Substitutions in a nanobody designed against a Brevundimonas HNH motif protein

The target is an HNH endonuclease signature motif containing protein from Brevundimonas.

Target sequence, possibly a single domain: MKRLSSRAERIRIFHERLRSLGFASYREYLSSPHWQDVRRRFWASKLANNKCCAGCGAGDALSLHHRTYKRIGQERLMDLILVCRSCHSDIHDFEDRVGAHPWRATNKTLRTKRKSLGLSGRDVI

Starting nanobody, numbered sequentially rather than by an antibody scheme: QVKLQESGGGLVQPGGSLRLSCASSVPIRSIINIGWYRQAPGKQRELVAGIFSYGGTEYADSVKGRFTISRDDAKNTVFLQMNSLTTEDTAVYYCNAQTDSRPWLIDYWGQGTQVTVSS

This is the structural model for those sequences.
């Protein structure tokens, strides 16, 4: 096994895990009863107490973003973070452009967003 | 963009009933799941009831048999009939909707309506 996980290898493993769970795509996974249960548990957890985007602080129109796909199908709620459409797109744009792991792409993008808005690292989480 | 407006909250005596409404700015047939969460002071938010676009329903164990969720597609409104209320049902009730707003699944929330069960 290579010591360095390439972006291409991470994408391949992700799709293999989805297929092993019986899904043809990530979109199909998000439509599953399992994902609905994960979503309900997240909204009932302390991680959703502030009900706001972790980047810019928006209070509605929020999506759940996987910071890692390592446990897809058996997510820990800590694998997820709330983001608005704009911040969600920015994370994926960074990940695509840089080839970074989703966790790093998420942290860098949201930190940069908070700094550009004058928010401290704790103001929106 | 979806806007949700709750109504029907208020003060009621134990054993009484209330009917909550959640009006949607978009057709509820286009919403994956719409329903209700509640949060009492000092407690975590909890699911109360939800209804899917295909008609399936879900309820928290604590409200089964007492609460009924329903929808009126013509009015773009979801209702929560709450019967046999107890002081444990006192909370702010929030309407929640999940939409498929490509590329993401997006959650929207109402502002909440207070339900108080007290003598």
């Amino acid at each position: 096994m290579k010591r360095l996980s390439s972006r291409a290898e991470r994408i391949r493993i992700f799709h293999e895990r989805l297929r092993s769970l019986g899904f043809a795509s990530y979109r199909e996974y998000l439509s599953s009863p399992h994902w609905q249960d994960v979503r309900r548990r997240f909204w009932a957890s302390k991680l959703a107490n502030n009900k706001c985007c972790a980047g810019c602080g928006a209070g509605d129109a929020l999506s759940l973003h996987h910071r890692t796909y390592k446990r897809i199908g058996q997510e820990r709620l800590m694998d997820l973070i709330l983001v608005c459409r704009s911040c969600h797109s920015d994370i994926h744009d960074f990940e695509d452009r840089v080839g970074a792991h989703p966790w790093r792409a998420t942290n860098k993008t949201l930190r940069t967003k908070r700094k550009s808005l004058g928010l401290s690292g704790r103001d929106v989480i | 963009q979806v806007k949700l407006q709750e109504s029907g909250g208020g003060l009621v005596q134990p054993g009484g009933s209330l009917r909550l409404s959640c009006a949607s700015s978009v057709p509820i047939r286009s919403i994956i799941n719409i329903g209700w969460y509640r949060q009492a002071p000092g407690k975590q938010r909890e699911l109360v009831a939800g209804i899917f676009s295909y008609g399936g329903t879900e309820y928290a164990d604590s409200v089964k048999g007492r609460f009924t969720i329903s929808r009126d597609d013509a009015k773009n409104t979801v209702f929560l009939q709450m019967n046999s209320l107890t002081t444990e049902d006192t909370a702010v009730y929030y309407c929640n909707a999940q939409t498929d707003s490509r590329p993401w699944l997006i959650d929207y929330w109402g502002q909440g309506t207070q339900v108080t069960v007290s003598s």

All structures and outcomes here are computed predictions, and none has been confirmed by experiment.

The first step is R102W, in the binder's CDR3 loop, where Arg102 lies near another positive charge, the target's Arg27. The substitution is predicted to be deleterious, so the starting design remains the running best. The nanobody docks differently, with the tryptophan against target Arg39, Trp43, Leu62, Ser63, Leu64 and Leu82. The large ring may favor a poorer arrangement, outweighing any relief from repulsion.

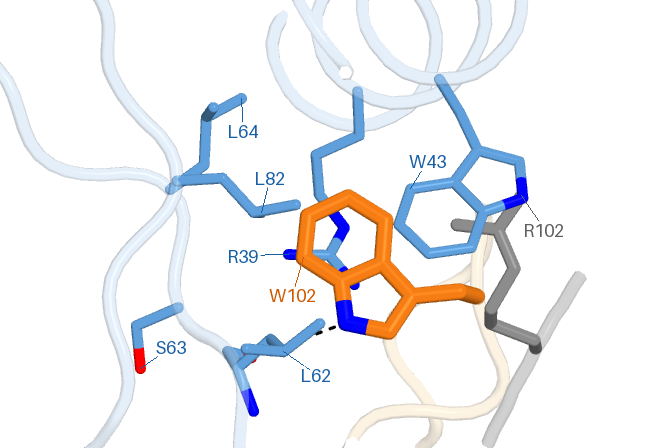
R102W near target Arg39, Trp43 and Leu62, with the old binder overlaid on the new pose, the old side chain gray, the new one orange and target residues blue. The close-ups each come from a single predicted structure, whose polar contacts are dashed; some don't hold up in repeat predictions, and the text doesn't count them.

W104G removes a CDR3 ring that rests against the target's helical residues Arg85, His88 and His92. The predicted effect is strongly deleterious. Glycine only grazes target Arg27 and His88, and although binder Pro103 now meets His88, binder Gln44 loses its hydrogen bond to target Asn49. The helix surface probably needs a side chain to cover it.

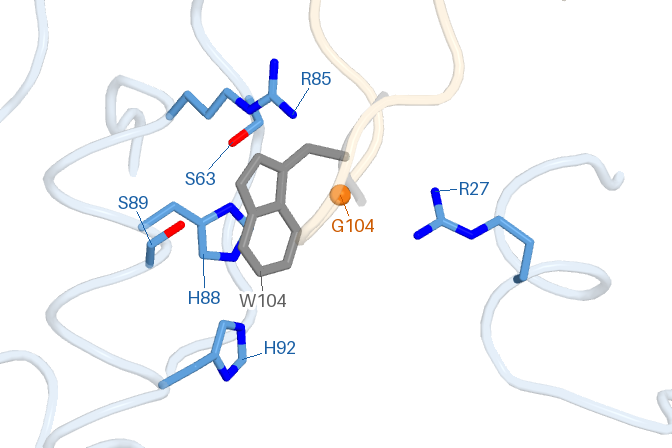
W104G beside target Arg85, His88 and His92.

D107V changes a CDR3 aspartate that forms a salt bridge with target Arg39 and a hydrogen bond with Trp43, while its backbone pairs with the target strand at Ala61 and Leu62. This is predicted to be strongly deleterious, and the nanobody can no longer be placed reliably. A likely reason is that valine can neither balance the arginine's charge nor accept a side-chain hydrogen bond.

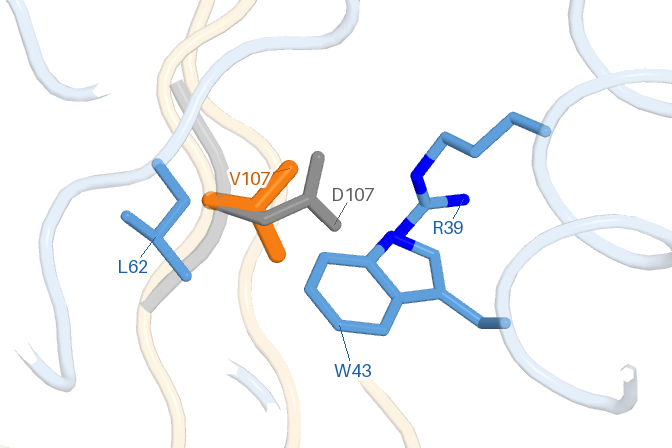
D107V overlaid on the earlier pose, with target Arg39, Trp43 and Leu62.

Next door, binder Ile106 lies against target Ala61 and Leu62. Making it polar with I106Q is predicted to be strongly deleterious. The glutamine hydrogen bonds to the Ala61 backbone and reaches target Arg85, but backbone hydrogen bonds disappear between binder Asp107 and Ala61 and between binder Trp109 and target Asp60. Isoleucine is beta-branched and favors extended chains, so it may hold this segment in line with the target strand.

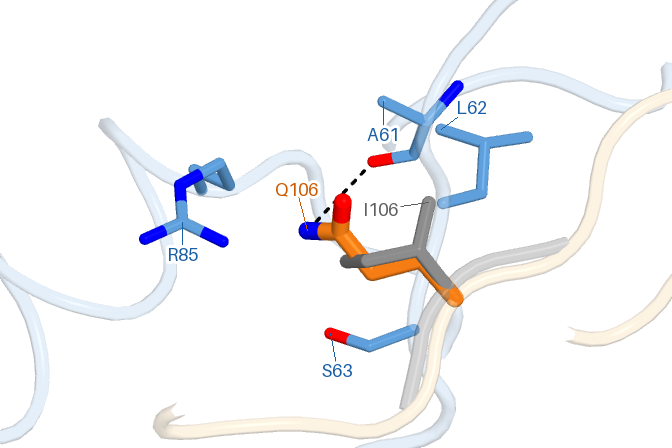
I106Q with target Ala61, Leu62 and Arg85.

W104R puts a flexible, positive side chain in place of the binder's ring on target Arg85, His88 and His92. Here the prediction is strongly deleterious. The arginine keeps only the His88 contact, and binder Gln44 and Arg45 lose hydrogen bonds to target Asn49 and Ala48, respectively. It probably covers the patch poorly, and its charge may be unwelcome near Arg85.

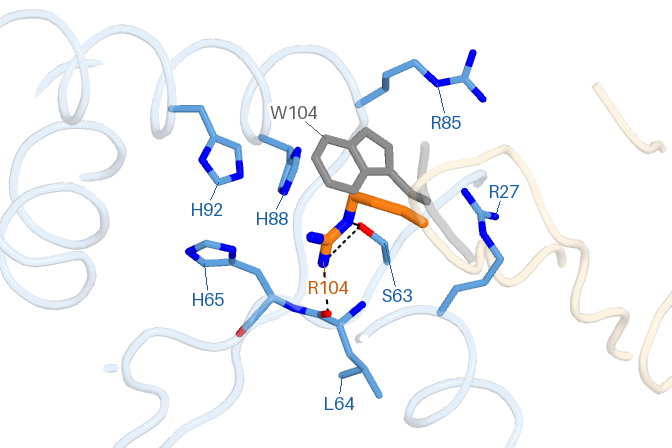
W104R among target Arg27, Arg85, His88 and His92.

L105W enlarges the CDR3 leucine that touches Leu30 on a target helix. The step is predicted to be strongly deleterious and yields no trustworthy binding geometry. A contact between leucines is compact and hydrophobic, and there may be too little room for an indole ring.

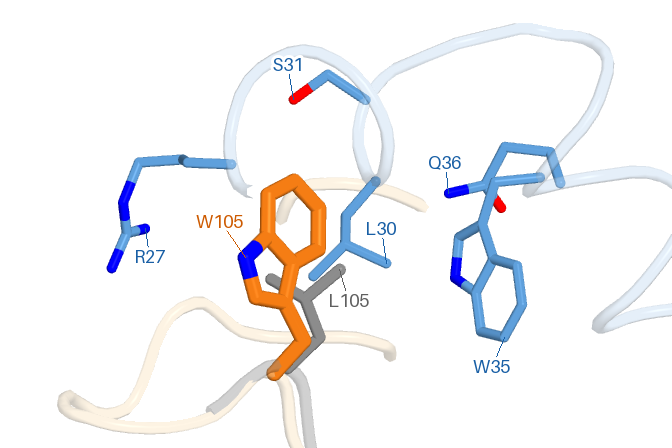
L105W near target Arg27, Leu30 and Trp35.

Binder Gln98, also in CDR3, hydrogen bonds to target Gln36 and leans on Arg39. Q98D makes it shorter and negative, a change predicted to be strongly deleterious. The docking becomes uncertain. An acid might seem to suit the nearby arginine, but aspartate lacks glutamine's reach and its hydrogen bond donor, either of which could matter.

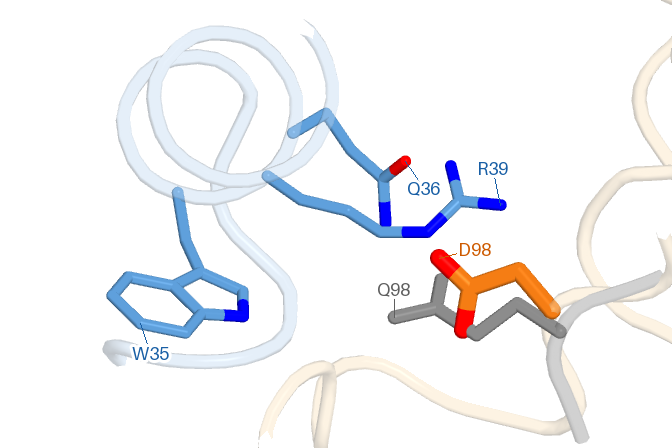
Q98D overlaid on the earlier pose, with target Trp35, Gln36 and Arg39.

In CDR2, F52P replaces a phenylalanine that sits against target Gln36. The substitution is predicted to be beneficial and is carried forward in the running best. Proline makes no lasting contact itself, but binder Asn33 in CDR1 gains a hydrogen bond to Gln36, and binder Tyr54 settles onto target Ser32 and Pro33. The benefit seems indirect: removing the bulky ring or restricting the backbone may let these neighbors approach.

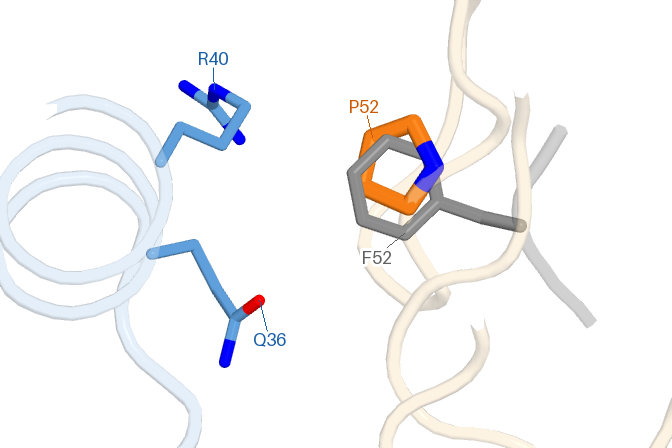
F52P with target Gln36 and Arg40.

In this new background, binder Leu105 touches target Arg27 as well as Leu30. L105K is predicted to be strongly deleterious, and no dependable complex emerges. Lysine would bring a positive charge to a hydrophobic contact beside an arginine. Together with L105W, this suggests a site suited to a medium-sized nonpolar side chain.

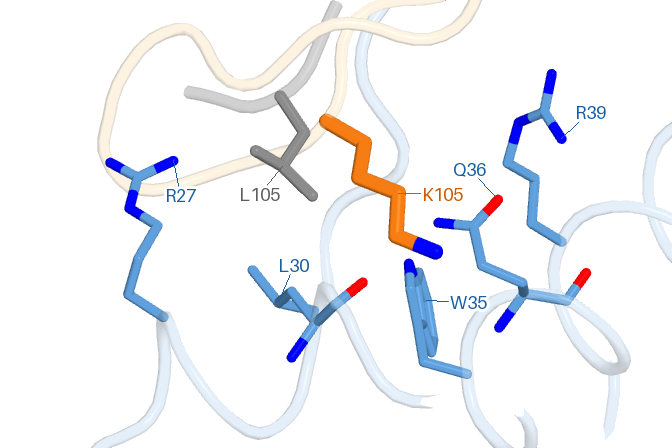
L105K overlaid on the earlier pose, with target Arg27, Leu30 and Trp35.

N96H alters the asparagine at the base of CDR3 that hydrogen bonds to target Arg39. Its predicted effect is strongly deleterious, leaving the nanobody's placement unresolved. Histidine can also accept a hydrogen bond, but its larger ring may not fit where the small amide does.

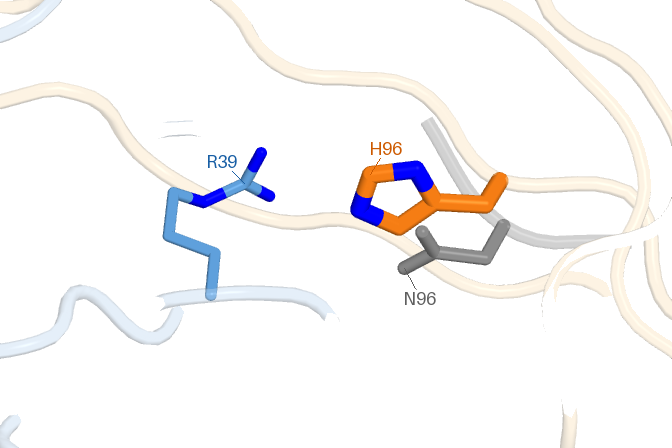
N96H beside target Arg39.

Y54H exchanges the CDR2 tyrosine lying over target Ser32, Pro33 and Gln36 for a smaller ring. This is predicted to be neutral, and the running best keeps tyrosine. Histidine has no persistent contact with the target, while binder Arg45 gains one with target Lys51. The tyrosine's packing therefore seems dispensable, and is unlikely to explain the gain from F52P by itself.

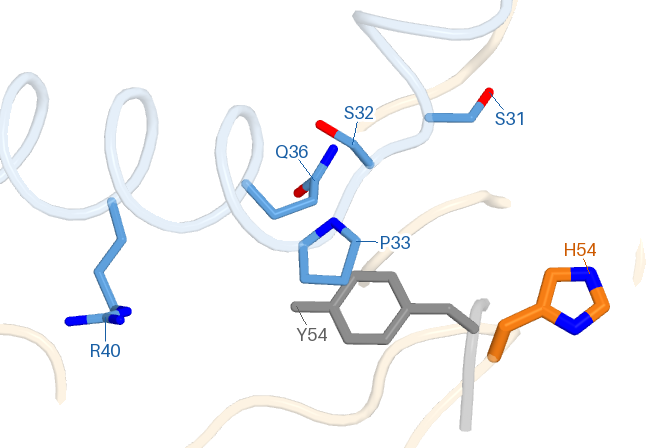
Y54H near target Ser32, Pro33 and Gln36.

Binder Ser101, in CDR3, hydrogen bonds through its backbone to target Arg85. Removing its side chain with S101G is predicted to be deleterious. The hydrogen bond survives, but binder Ile106 loses touch with target Leu62. The local contact does not explain the result, though glycine's flexibility may loosen the loop.

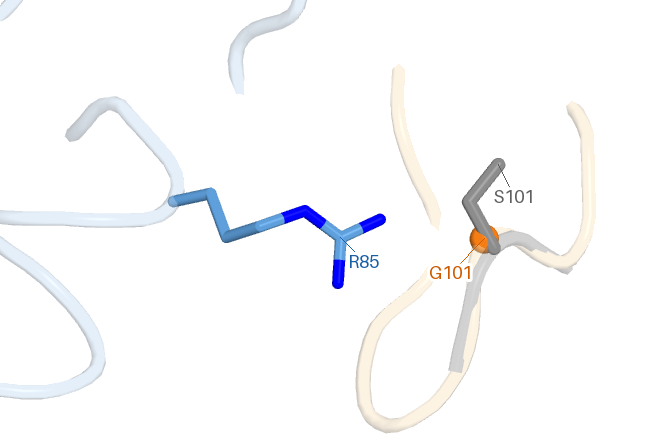
S101G beside target Arg85.

D107Y installs an aromatic ring where the binder's aspartate engages target Arg39 and Trp43. The outcome is predicted to be strongly deleterious, with no reliable docking. Tyrosine could in principle stack against either residue, but that apparently cannot replace a compact, charged carboxylate.

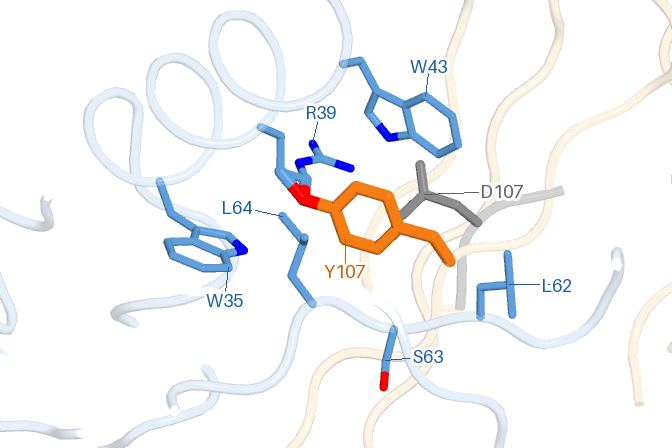
D107Y among target Arg39, Trp43 and Leu62.

D107S instead offers Arg39 and Trp43 a small polar group in place of the same aspartate. It too is predicted to be strongly deleterious, and the binding geometry is again uncertain. Valine, tyrosine and serine differ widely in size and polarity, so their shared lack of negative charge is the likeliest explanation.

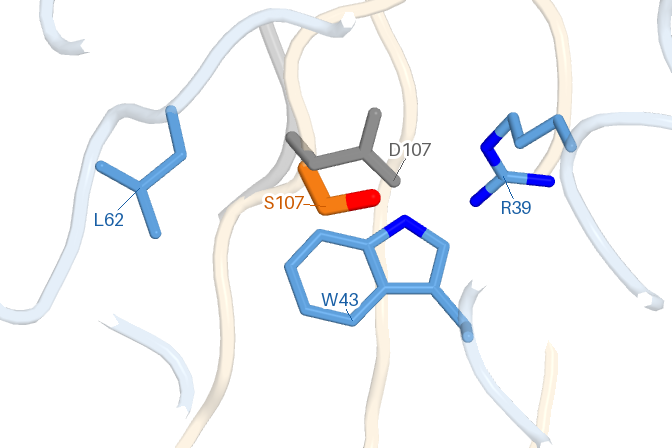
D107S overlaid on the earlier pose, with target Arg39, Trp43 and Leu62.

W104Q swaps the binder's ring on target Arg85, His88 and His92 for an uncharged amide. The step is predicted to be deleterious. Glutamine touches and hydrogen bonds to target Ser63 and His88 but gives up Arg85 and His92. The new bonds may partly offset the missing ring, which would explain a smaller setback than with glycine or arginine.

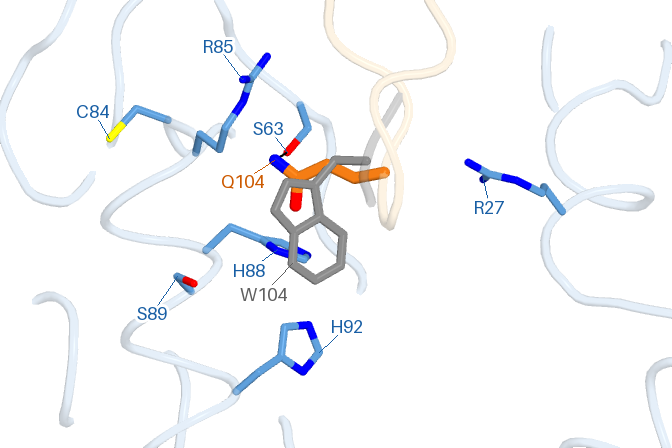
W104Q with target Ser63, Arg85, His88 and His92.

W104F presents a smaller aromatic ring to the same Arg85, His88 and His92 patch. This substitution is predicted to be beneficial and joins F52P in the running best. Phenylalanine retains those contacts and adds target Ser89. Elsewhere, binder Arg45 comes against target Lys51 despite their like charges, and binder Ile106 parts from target Leu62. The series suggests that the helix prefers a flat aromatic face, with phenylalanine fitting more neatly than tryptophan.

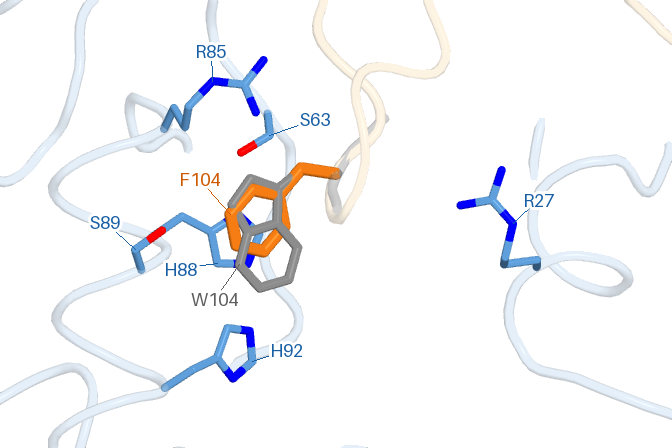
W104F with target Arg85, His88, Ser89 and His92.

D100L replaces the CDR3 aspartate that forms a salt bridge with target Arg27. Leucine here is predicted to be strongly deleterious, and the complex cannot be modelled with confidence. Losing the acid probably leaves Arg27 without a countercharge, close to the binder's own Arg102.

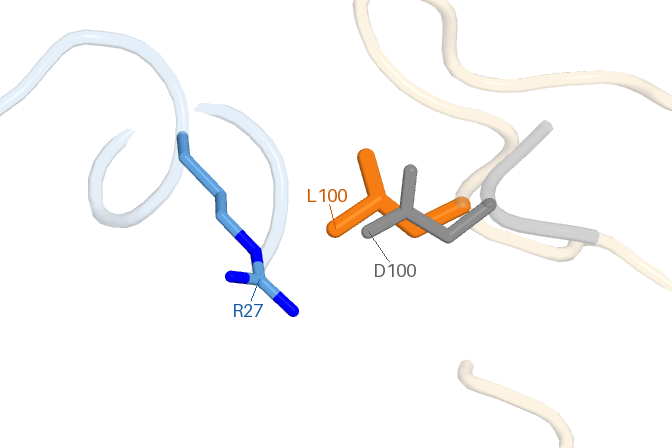
D100L beside target Arg27.

The best design overall is F52P+W104F, which has a confidently modelled interface and is predicted to improve on the start.

Its sequence is: QVKLQESGGGLVQPGGSLRLSCASSVPIRSIINIGWYRQAPGKQRELVAGIPSYGGTEYADSVKGRFTISRDDAKNTVFLQMNSLTTEDTAVYYCNAQTDSRPFLIDYWGQGTQVTVSS

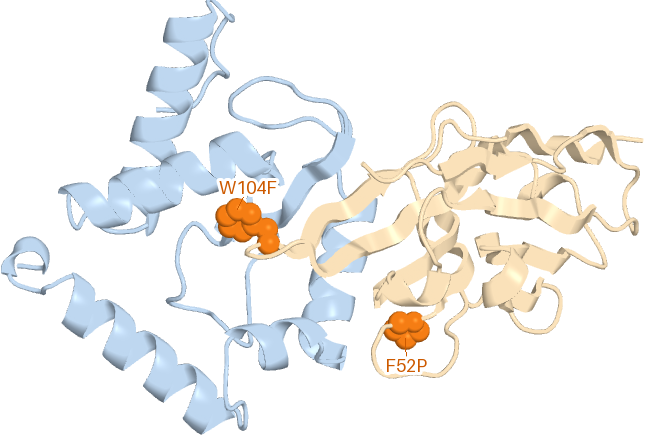
The whole final complex, with the target pale blue, the binder pale orange and the side chains of F52P+W104F as orange spheres.

Against this target, the predictions favor an interface carried mainly by CDR3. Aspartates at binder positions 100 and 107 pair with target Arg27 and Arg39, and the amides of binder Asn96 and Gln98 hydrogen bond to target Arg39 and Gln36. Position 104 does best with an aromatic ring, phenylalanine above the others tried. Position 105 favors a moderate hydrophobic side chain against target Leu30, and position 106 favors isoleucine over glutamine alongside the target strand.

Outside CDR3, proline is preferred to phenylalanine at binder position 52, and position 54 tolerates histidine as well as tyrosine. The framework also takes part, with Tyr37 and Trp109 on target Trp43 and with Leu47 and Glu58 at target Arg40, although no step tests these positions. The predictions argue against removing either CDR3 aspartate discussed here, placing positive charge at 104 or 105, adding bulk at 96, 102 or 105, shortening Gln98 to an acid, or putting glycine at 101 or 104.